Biochemist: The target is a toxin from unclassified Opitutaceae: MSRYHLTPVALADATSIQDYIAQDSPGAAVRWLDALEQLLSRLAENPQMGRPREELRPRLRSIPLGRYVVFYRESKRGVEIIRVLHSARDIQTLFSRS

The starting antibody Fv is: VH: EVQLVESGGGLVQPGKSLKLSCEASGFNIDFPHMHWVRQAPGRGLESVAYIGFLGKKKKYADAVKGRFTVSRDNAKNLLFLQMNILKSEDTAMYYCARRFQGKFYWGQGTMVTVSS VL: DIQMTQSPSSLPASLGDRVTINCQASQDVDDLVNWYQQKPGKAPKLLIYYADTLADGVPSRFSGSGSGRDSSFTISSLESEDIGSYYCQQFVESLVTFGPGTKLEIK

Backbone model:
């Protein structure tokens, strides 16, 4: 069975985004969360859907969700969600590594 | 597919405690919001408790605040409702539920009867 | 808390009638309203979600509409199997709330 798993940081990302949207529109926050969950389910079934992002991290992929971008890697049983970030953020700085 | 099965109901005396369980399958329990909803015999549906991401955010109906605690064990795919200081007004069928894409999925319920 | 009200509370109707049940929220719930049918002794059955979308396997005689604070649910031609109680539910807030219910009876 294909599955998705959010890292602790990705869970915090999604929670912060939901809370941010809810300040303006609680209904929009609910719909955003539903859309995210649907996208993650689709990614678990088809891990290759997203664009490769090797320039950020090995085997990293990304896929847009409105004004946000979901970053993930394929795993043995589906996908691991690494981050959920606003598209306007400095992505390279956030994925800087040693 | 989403499946929810409640258990742990029964007959208890006022002032006593009872712990309900809900076994969940067909989805990642770490992520979704989970609900407990009850219905007294001959009455309408009443939300009791809510638990959110990783079990951190919890909300309770005023009628049960301070007496009921919702929790979950993600490794076992279990949702719990600890009910303390039970009152006759808590007599109801208890359902667990989760929302997926606007649809609420319900278990068949477990009956709790609080009677002397 | 968002309170939900329903009207009417009891609705006697004849087979073939068009029946409508109304639901009003104490504040804006957008189209985040679901409708349920409940038969005696059974769990609630989802009929309509997101105010106007039919759940899988639900007959097309059922419909819903609404946004903001007001929503409605309609059975275009009442059938005997439609006896039961009907509930609206908002899910804008984490702790969801239900209308008090409408008991639909065939005369």
């Amino acid at each position: 069975m294909s599955r998705y798993h959010l890292t602790p940081v990705a869970l915090a990302d999604a929670t912060s985004i939901q809370d941010y949207i809810a300040q303006d529109s609680p209904g929009a926050a609910v719909r955003w969360l539903d859309a995210l969950e649907q996208l993650l389910s689709r990614l678990a079934e088809n891990p290759q859907m997203g664009r490769p992002r090797e320039e950020l991290r090995p085997r990293l992929r990304s896929i847009p969700l409105g004004r946000y971008v979901v970053f993930y890697r394929e795993s043995k049983r589906g996908v691991e969600i690494i981050r959920v970030l606003h598209s306007a953020r400095d992505i390279q700085t956030l994925f800087s590594r040693s | 597919e989403v499946q929810l099965v409640e258990s742990g109901g029964g007959l208890v005396q006022p002032g006593k405690s009872l712990k309900l369980s809900c076994e969940a399958s067909g989805f990642n329990i770490d992520f979704p919001h989970m609900h407990w909803v009850r219905q007294a015999p001959g009455r309408g549906l009443e939300s009791v408790a809510y638990i959110g991401f990783l079990g951190k955010k919890k909300k309770y109906a005023d009628a049960v605040k301070g007496r009921f605690t919702v929790s979950r064990d993600n490794a076992k795919n279990l949702l719990f409702l600890q009910m303390n200081i039970l009152k006759s007004e808590d007599t109801a069928m208890y359902y667990c539920a989760r929302r997926f894409q606007g649809k609420f999925y319900w278990g068949q319920g477990t009956m709790v009867t609080v009677s002397s | 808390d968002i309170q939900m009200t329903q009207s009417p509370s009891s609705l006697p109707a004849s087979l073939g009638d068009r029946v409508t049940i109304n639901c009003q929220a104490s504040q804006d719930v957008d189209d985040l309203v679901n409708w349920y049918q409940q038969k005696p002794g059974k769990a609630p059955k989802l009929l309509i979600y997101y105010a106007d979308t039919l759940a899988d396997g639900v007959p097309s005689r059922f419909s819903g509409s609404g946004s903001g604070r007001d929503s409605s649910f309609t059975i275009s031609s009442l059938e005997s199997e439609d006896i039961g109680s009907y509930y609206c539910q908002q899910f804008v807030e984490s702790l969801v709330t239900f209308g008090p219910g409408t008991k639909l009876e065939i005369k």

Structural biologist: All structures and binding effects here are predicted rather than measured, and may be mistaken.

Biochemist: Numbering sequentially along the heavy chain (HC) and light chain (LC), does HC Phe100Val with HC Gln101Tyr outperform the starting design?

Structural biologist: No, it is predicted to underperform. In the third HC binding loop, Phe100 rests against target Glu37, a contact the shorter valine loses. HC Tyr101 lies against target Gln38, as glutamine did. The lost packing may be the cost, and neither mutation is kept.

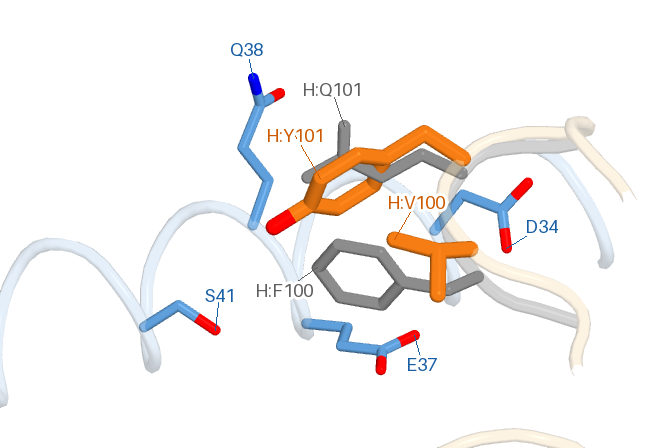
HC Phe100Val and Gln101Tyr near target Glu37 and Gln38, with old side chains gray, new ones orange and target residues blue. Each close-up shows one of several predicted models, with close polar atoms joined by dashes; only those that persist from model to model count as bonds in the text.

Biochemist: I can only afford variants that improve binding. Does HC Gly102Thr with LC Leu32Phe and LC Tyr50Trp qualify?

Structural biologist: It doesn't; predicted binding falls sharply. Originally, the HC Gly102 backbone and LC Tyr50 both hydrogen-bond to target Asp34, while LC Leu32 covers target Gly27 and Val30. Larger residues might crowd this helix, but the variant cannot be placed reliably enough to tell.

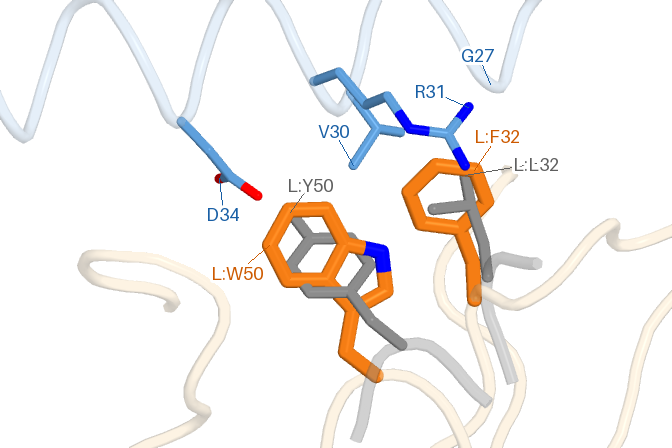
LC Leu32Phe and Tyr50Trp with target Gly27, Val30, Arg31 and Asp34.

Biochemist: Does HC Asn28Arg with HC Leu54Tyr gain or lose affinity?

Structural biologist: Neither; predicted affinity is about unchanged. HC Asn28 lies against target Tyr4 and hydrogen-bonds to its backbone, whereas arginine only grazes target Met1. HC Tyr54 preserves leucine's packing against target Leu11. The asparagine's bond seems dispensable, but ties are not carried forward.

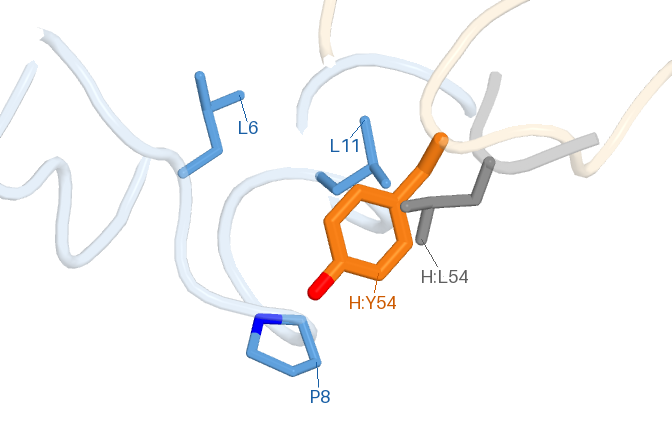
HC Leu54Tyr with target Leu6, Pro8 and Leu11.

Biochemist: Could HC Arg98Asp with LC Leu32Asp weaken the interaction?

Structural biologist: Yes, a large weakening is predicted. HC Arg98 forms a salt bridge with target Glu37, so aspartate could turn attraction into repulsion. LC Asp32 puts a charge where leucine met the nonpolar target Val30. Both explanations are inferences, since no dependable bound structure emerges.

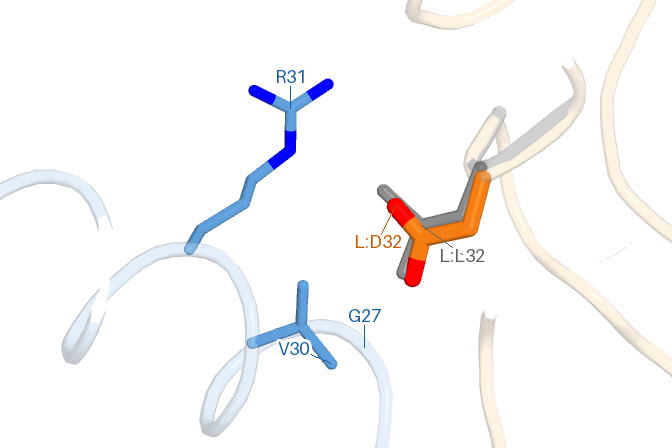
LC Leu32Asp, laid onto the earlier design's pose, with target Gly27, Val30 and Arg31.

Biochemist: Does binding get worse or better with HC Phe31Tyr and HC Arg99Gly?

Structural biologist: Far worse, by prediction. HC Phe31 nestles among target Leu6, Leu33, Leu36 and Glu37, and HC Arg99 pairs with target Asp34. Glycine removes that positive charge and may loosen the loop, while tyrosine adds a hydroxyl. The variant's placement is uncertain, and this step cannot separate their effects.

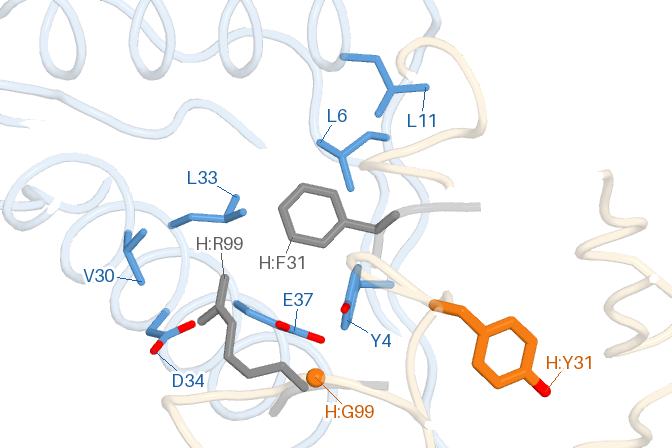
HC Phe31Tyr and Arg99Gly, laid onto the earlier design's pose, with target Leu6, Leu33, Asp34 and Glu37.

Biochemist: Is HC Phe53Val with LC Tyr50Glu better than, worse than or the same as the best design so far?

Structural biologist: Worse, as modelled. HC Phe53 contacts target Leu11 and Leu33, but valine merely brushes target Thr15. LC Glu50 replaces a hydrogen bond to target Asp34 with a nearby negative charge, probably repelling it, and the bond from HC Gly102 disappears too.

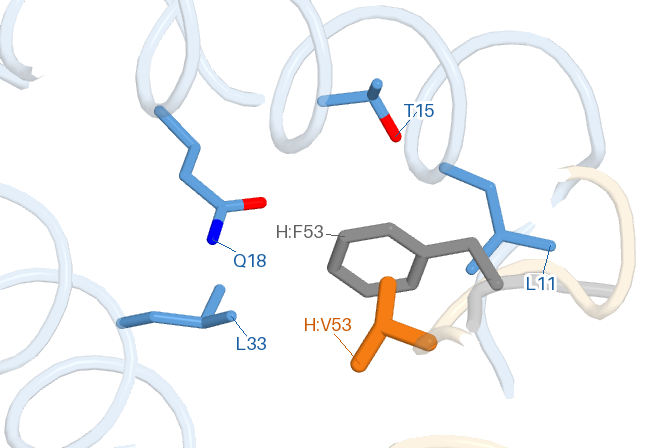
HC Phe53Val with target Leu11, Thr15, Gln18 and Leu33.

Biochemist: Is it fair to say HC Phe31Leu with HC Gln101Ser outperforms the best design so far?

Structural biologist: No, predicted performance is on par. HC Leu31 meets target Tyr4 and Leu6 but leaves the helix, and HC Ser101 hardly reaches target Gln38. HC Phe100 picks up target Gln38 and Ser41, which may compensate.

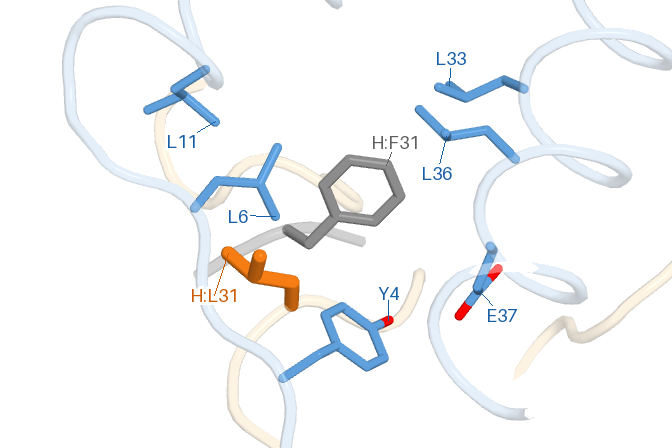
HC Phe31Leu with target Tyr4, Leu6, Leu33 and Leu36.

Biochemist: Does HC His33Ser with HC Phe100Tyr earn a place in my budget?

Structural biologist: It doesn't; computed binding is flat. HC Ser33 gives up histidine's contact with target Leu33, while HC Phe31 gains target Leu40. HC Tyr100 still leans on target Glu37, as you would expect when one aromatic ring replaces another.

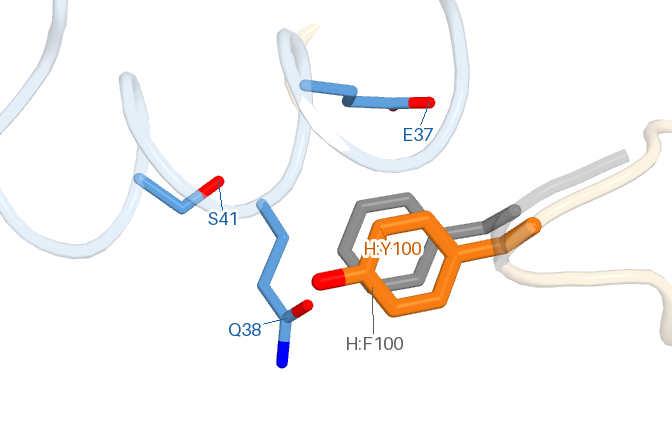
HC Phe100Tyr with target Glu37, Gln38 and Ser41.

Biochemist: Tell me whether HC Asp30Ser with HC Leu54Met gains or loses affinity.

Structural biologist: Neither, in the prediction. HC Asp30 has only a glancing contact with target His5 to lose, and HC Met54, hydrophobic like leucine, stays against target Leu11. The backbone bond to target Asp34 passes from HC Gly102 to HC Gln101, so that carboxylate keeps a partner.

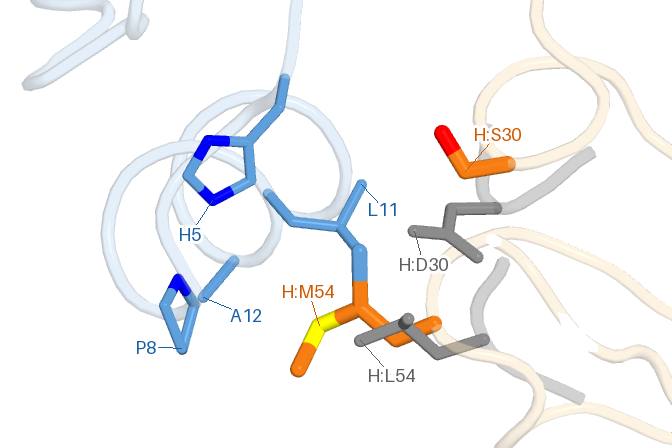
HC Leu54Met and Asp30Ser with target His5, Pro8 and Leu11.

Biochemist: Might HC Arg99Lys with HC Phe100Gln weaken binding?

Structural biologist: Unlikely; it is expected to stay similar. HC Lys99 preserves the salt bridge to target Asp34, suggesting that positive charge is what matters there. HC Gln100 loses most of the ring's contact with target Glu37, perhaps offset by a new salt bridge between LC Asp30 and target Arg31.

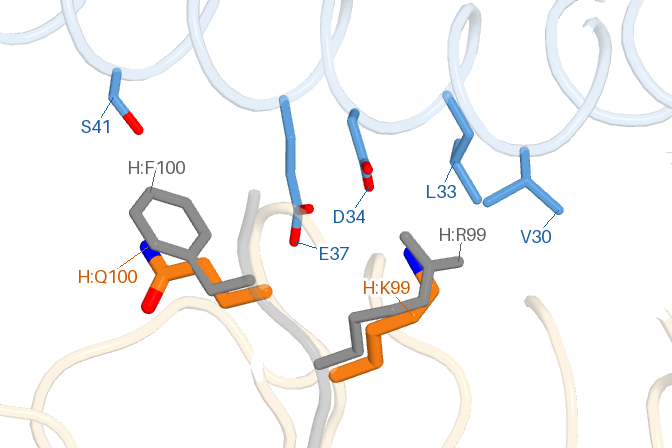
HC Arg99Lys and Phe100Gln with target Asp34, Glu37 and Ser41.

Biochemist: Which way does binding go with HC Phe31Leu, HC Gln101Pro and LC Leu32Pro?

Structural biologist: Down, according to the prediction. HC Leu31 trades phenylalanine's leucine-rich surroundings for target Tyr4 alone, and LC Pro32 lets go of target Gly27 and Val30. HC Pro101 keeps target Gln38 and adds Asp34. Since HC Phe31Leu appeared in a tie earlier, the prolines, which constrain the backbone, are likelier culprits.

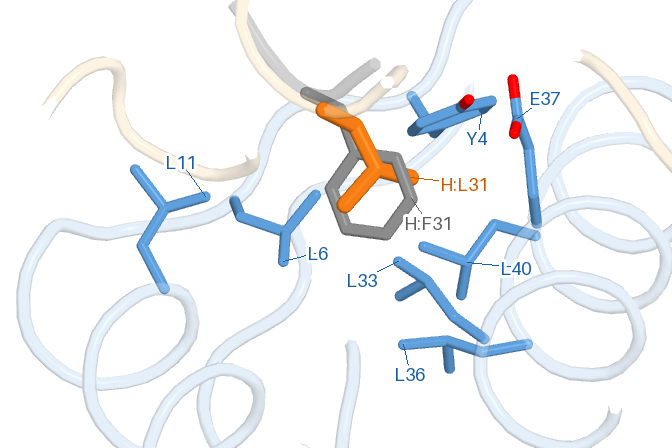
HC Phe31Leu with target Tyr4, Leu6, Leu33 and Leu40.

Biochemist: Is HC Phe100His with HC Gly102Tyr better, worse or the same?

Structural biologist: Predicted to be worse. HC His100 only skims target Glu37, and target Asp34 loses its hydrogen bonds from both HC position 102 and LC Tyr50. Glutamine at HC position 100 shed similar packing in a tie, so I suspect the bulk replacing glycine.

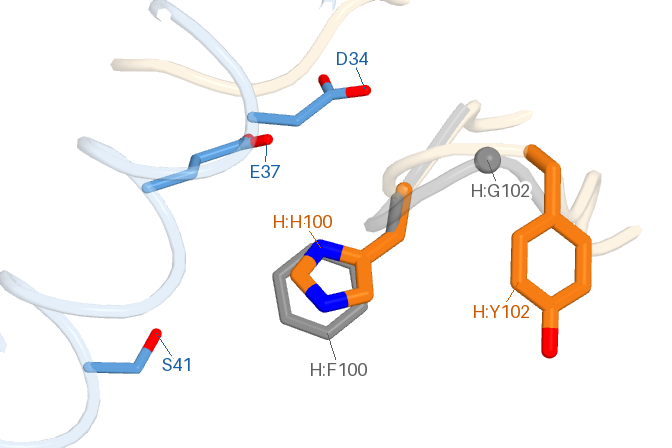
HC Phe100His and Gly102Tyr with target Asp34, Glu37 and Ser41.

Biochemist: Does HC Leu54Ile with LC Tyr50Ser beat the best design so far?

Structural biologist: No, it falls short in the model. HC Ile54 maintains the contact with target Leu11, but LC Ser50 appears too short to reach target Arg31 or Asp34 as tyrosine did. The HC Gly102 bond to that aspartate also goes, hinting that the tyrosine helps position the heavy-chain loop.

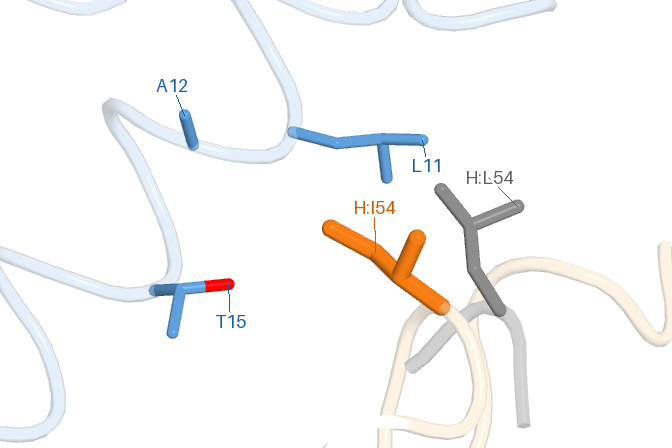
HC Leu54Ile with target Leu11, Ala12 and Thr15.

Biochemist: Would HC Phe31His, HC Phe53Arg and HC Phe100Trp together qualify for my budget?

Structural biologist: They wouldn't; predicted binding is level. HC His31 loses phenylalanine's packing, and HC Lys57 its salt bridge to target Asp19. However, HC Arg53 keeps target Leu11 and pairs with Glu37, while the broad HC Trp100 spans target Tyr4, Glu37 and Ser41. Gains and losses plausibly cancel.

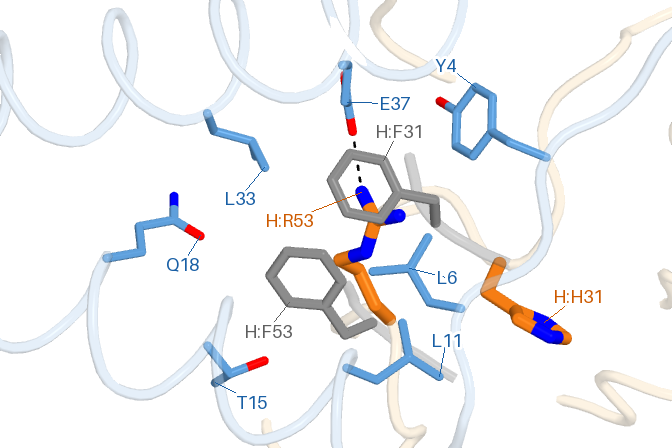
HC Phe53Arg and Phe31His with target Leu6, Leu11, Leu33 and Glu37.

Biochemist: Is affinity gained or lost with HC Gln101Ala and LC Asp31Asn?

Structural biologist: A gain is predicted, making this the best design so far. HC Ala101 retains only light contact with target Gln38, and LC Asn31 turns a salt bridge with target Arg31 into a hydrogen bond. Neither change obviously explains the gain. However, HC Phe100 adds target Gln38 and Ser41, and HC Phe53 adds target Gln18, so the rings may settle more closely.

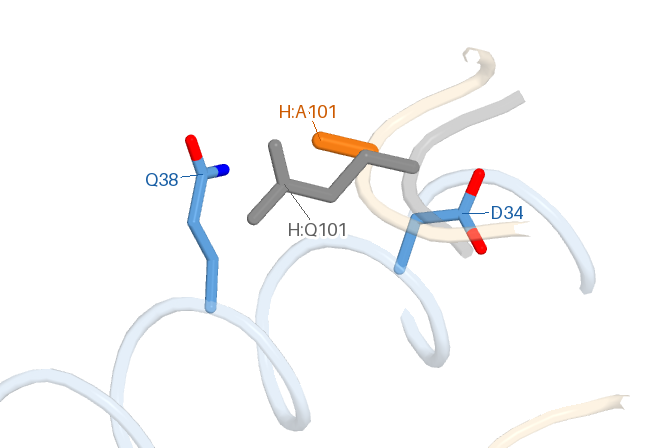
HC Gln101Ala with target Asp34 and Gln38.

Biochemist: Could adding HC Phe31Tyr and LC Val92Leu to that design weaken the interaction?

Structural biologist: Unlikely; they are predicted to strengthen it, and both are kept. HC Tyr31 leaves the helix to lie along target strand residues Tyr4, His5 and Leu6, hydrogen-bonding to His5 and the Leu6 backbone, which phenylalanine's side chain cannot do. LC Leu92 sits against target Pro26, as valine did. Either mutation may contribute, and the earlier drop with HC Phe31Tyr now points more toward its companion, HC Arg99Gly.

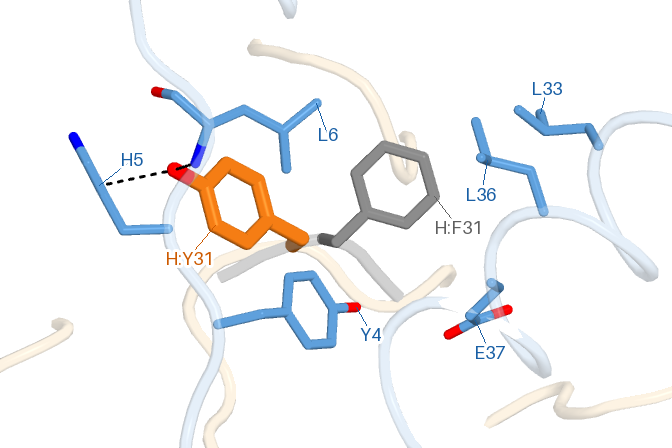
HC Phe31Tyr with target Tyr4, His5, Leu6 and Leu33.

Biochemist: Does binding get better or worse with HC Phe100Gln, LC Tyr50Lys and LC Leu92Gly?

Structural biologist: Much worse, as computed, so none is kept. HC Gln100 surrenders the ring's packing along target Glu37, Gln38 and Ser41. LC Lys50 loses tyrosine's bond to target Asp34 and, despite its complementary charge, finds no lasting contact. LC Gly92 exchanges packing against target Pro26 for a backbone bond to target Gly27, apparently too little compensation.

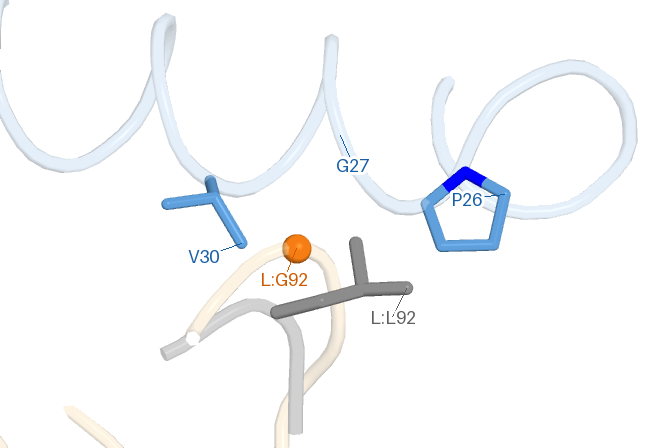
LC Leu92Gly with target Pro26, Gly27 and Val30.

Biochemist: Against the best design so far, are HC Asn28Ala, HC Pro32Ala and HC His33Gln together better, worse or the same?

Structural biologist: Better, in the prediction, and all are kept. HC Ala28 still meets target Arg3, and HC Ala32, like proline, just brushes target Glu37. HC Gln33 replaces histidine's faint contacts with a hydrogen bond to that glutamate, which loses its salt bridge with HC Arg98. The new bond may help, as may freeing the loop from proline, but neither is isolated.

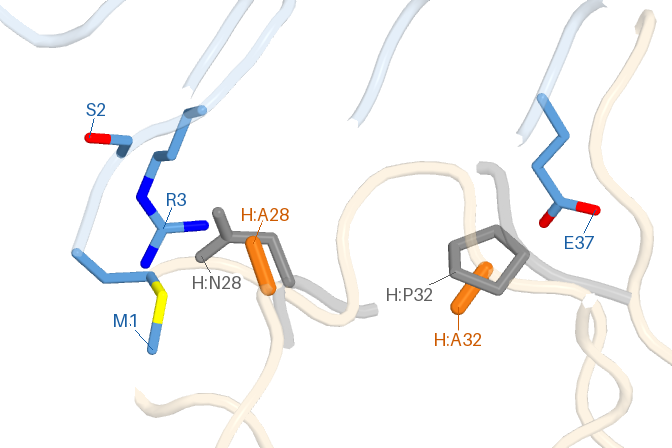
HC Asn28Ala and Pro32Ala with target Met1, Ser2, Arg3 and Glu37.

Biochemist: Which design is best overall?

Structural biologist: That one, predicted to bind far better than the start. It carries HC Asn28Ala, Phe31Tyr, Pro32Ala, His33Gln and Gln101Ala, plus LC Asp31Asn and Val92Leu: VH: EVQLVESGGGLVQPGKSLKLSCEASGFAIDYAQMHWVRQAPGRGLESVAYIGFLGKKKKYADAVKGRFTVSRDNAKNLLFLQMNILKSEDTAMYYCARRFAGKFYWGQGTMVTVSS VL: DIQMTQSPSSLPASLGDRVTINCQASQDVDNLVNWYQQKPGKAPKLLIYYADTLADGVPSRFSGSGSGRDSSFTISSLESEDIGSYYCQQFLESLVTFGPGTKLEIK

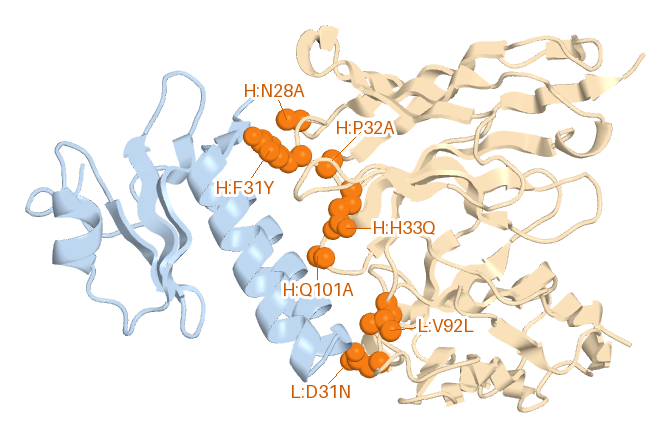
The final complex, with the target pale blue, the binder pale orange and side chains that differ from the start as orange spheres.

Biochemist: What does this target want from a binder?

Structural biologist: The predictions favor polar partners along the target's charged helix. Target Asp34 takes a positive charge from HC position 99, arginine or apparently lysine, and a hydrogen bond from LC Tyr50. Target Glu37 accepts a bond from HC Gln33, and target Arg31 pairs with LC Asp30 and LC Asn31. On the strand, HC Tyr31 offers target residues 4 to 6 both a ring and hydrogen bonds, while HC Asp30 pairs with target Arg3.

Around these, they favor substantial hydrophobic side chains: HC Phe53 and Leu54 over target Leu11, Leu33 and Leu36; HC Phe100, beside a small HC Ala101, along target Glu37, Gln38 and Ser41; and LC Leu32 and Leu92 against target Val30 and Pro26, respectively.

They disfavor replacing LC Tyr50, LC Leu32 or HC Gly102, since every variant doing so fares worse. Removing the charge at HC position 99, reversing it at HC position 98, or shrinking HC Phe53 or Phe100 to valine also looks risky. Because the mutations always come in groups, each single-position preference remains an inference.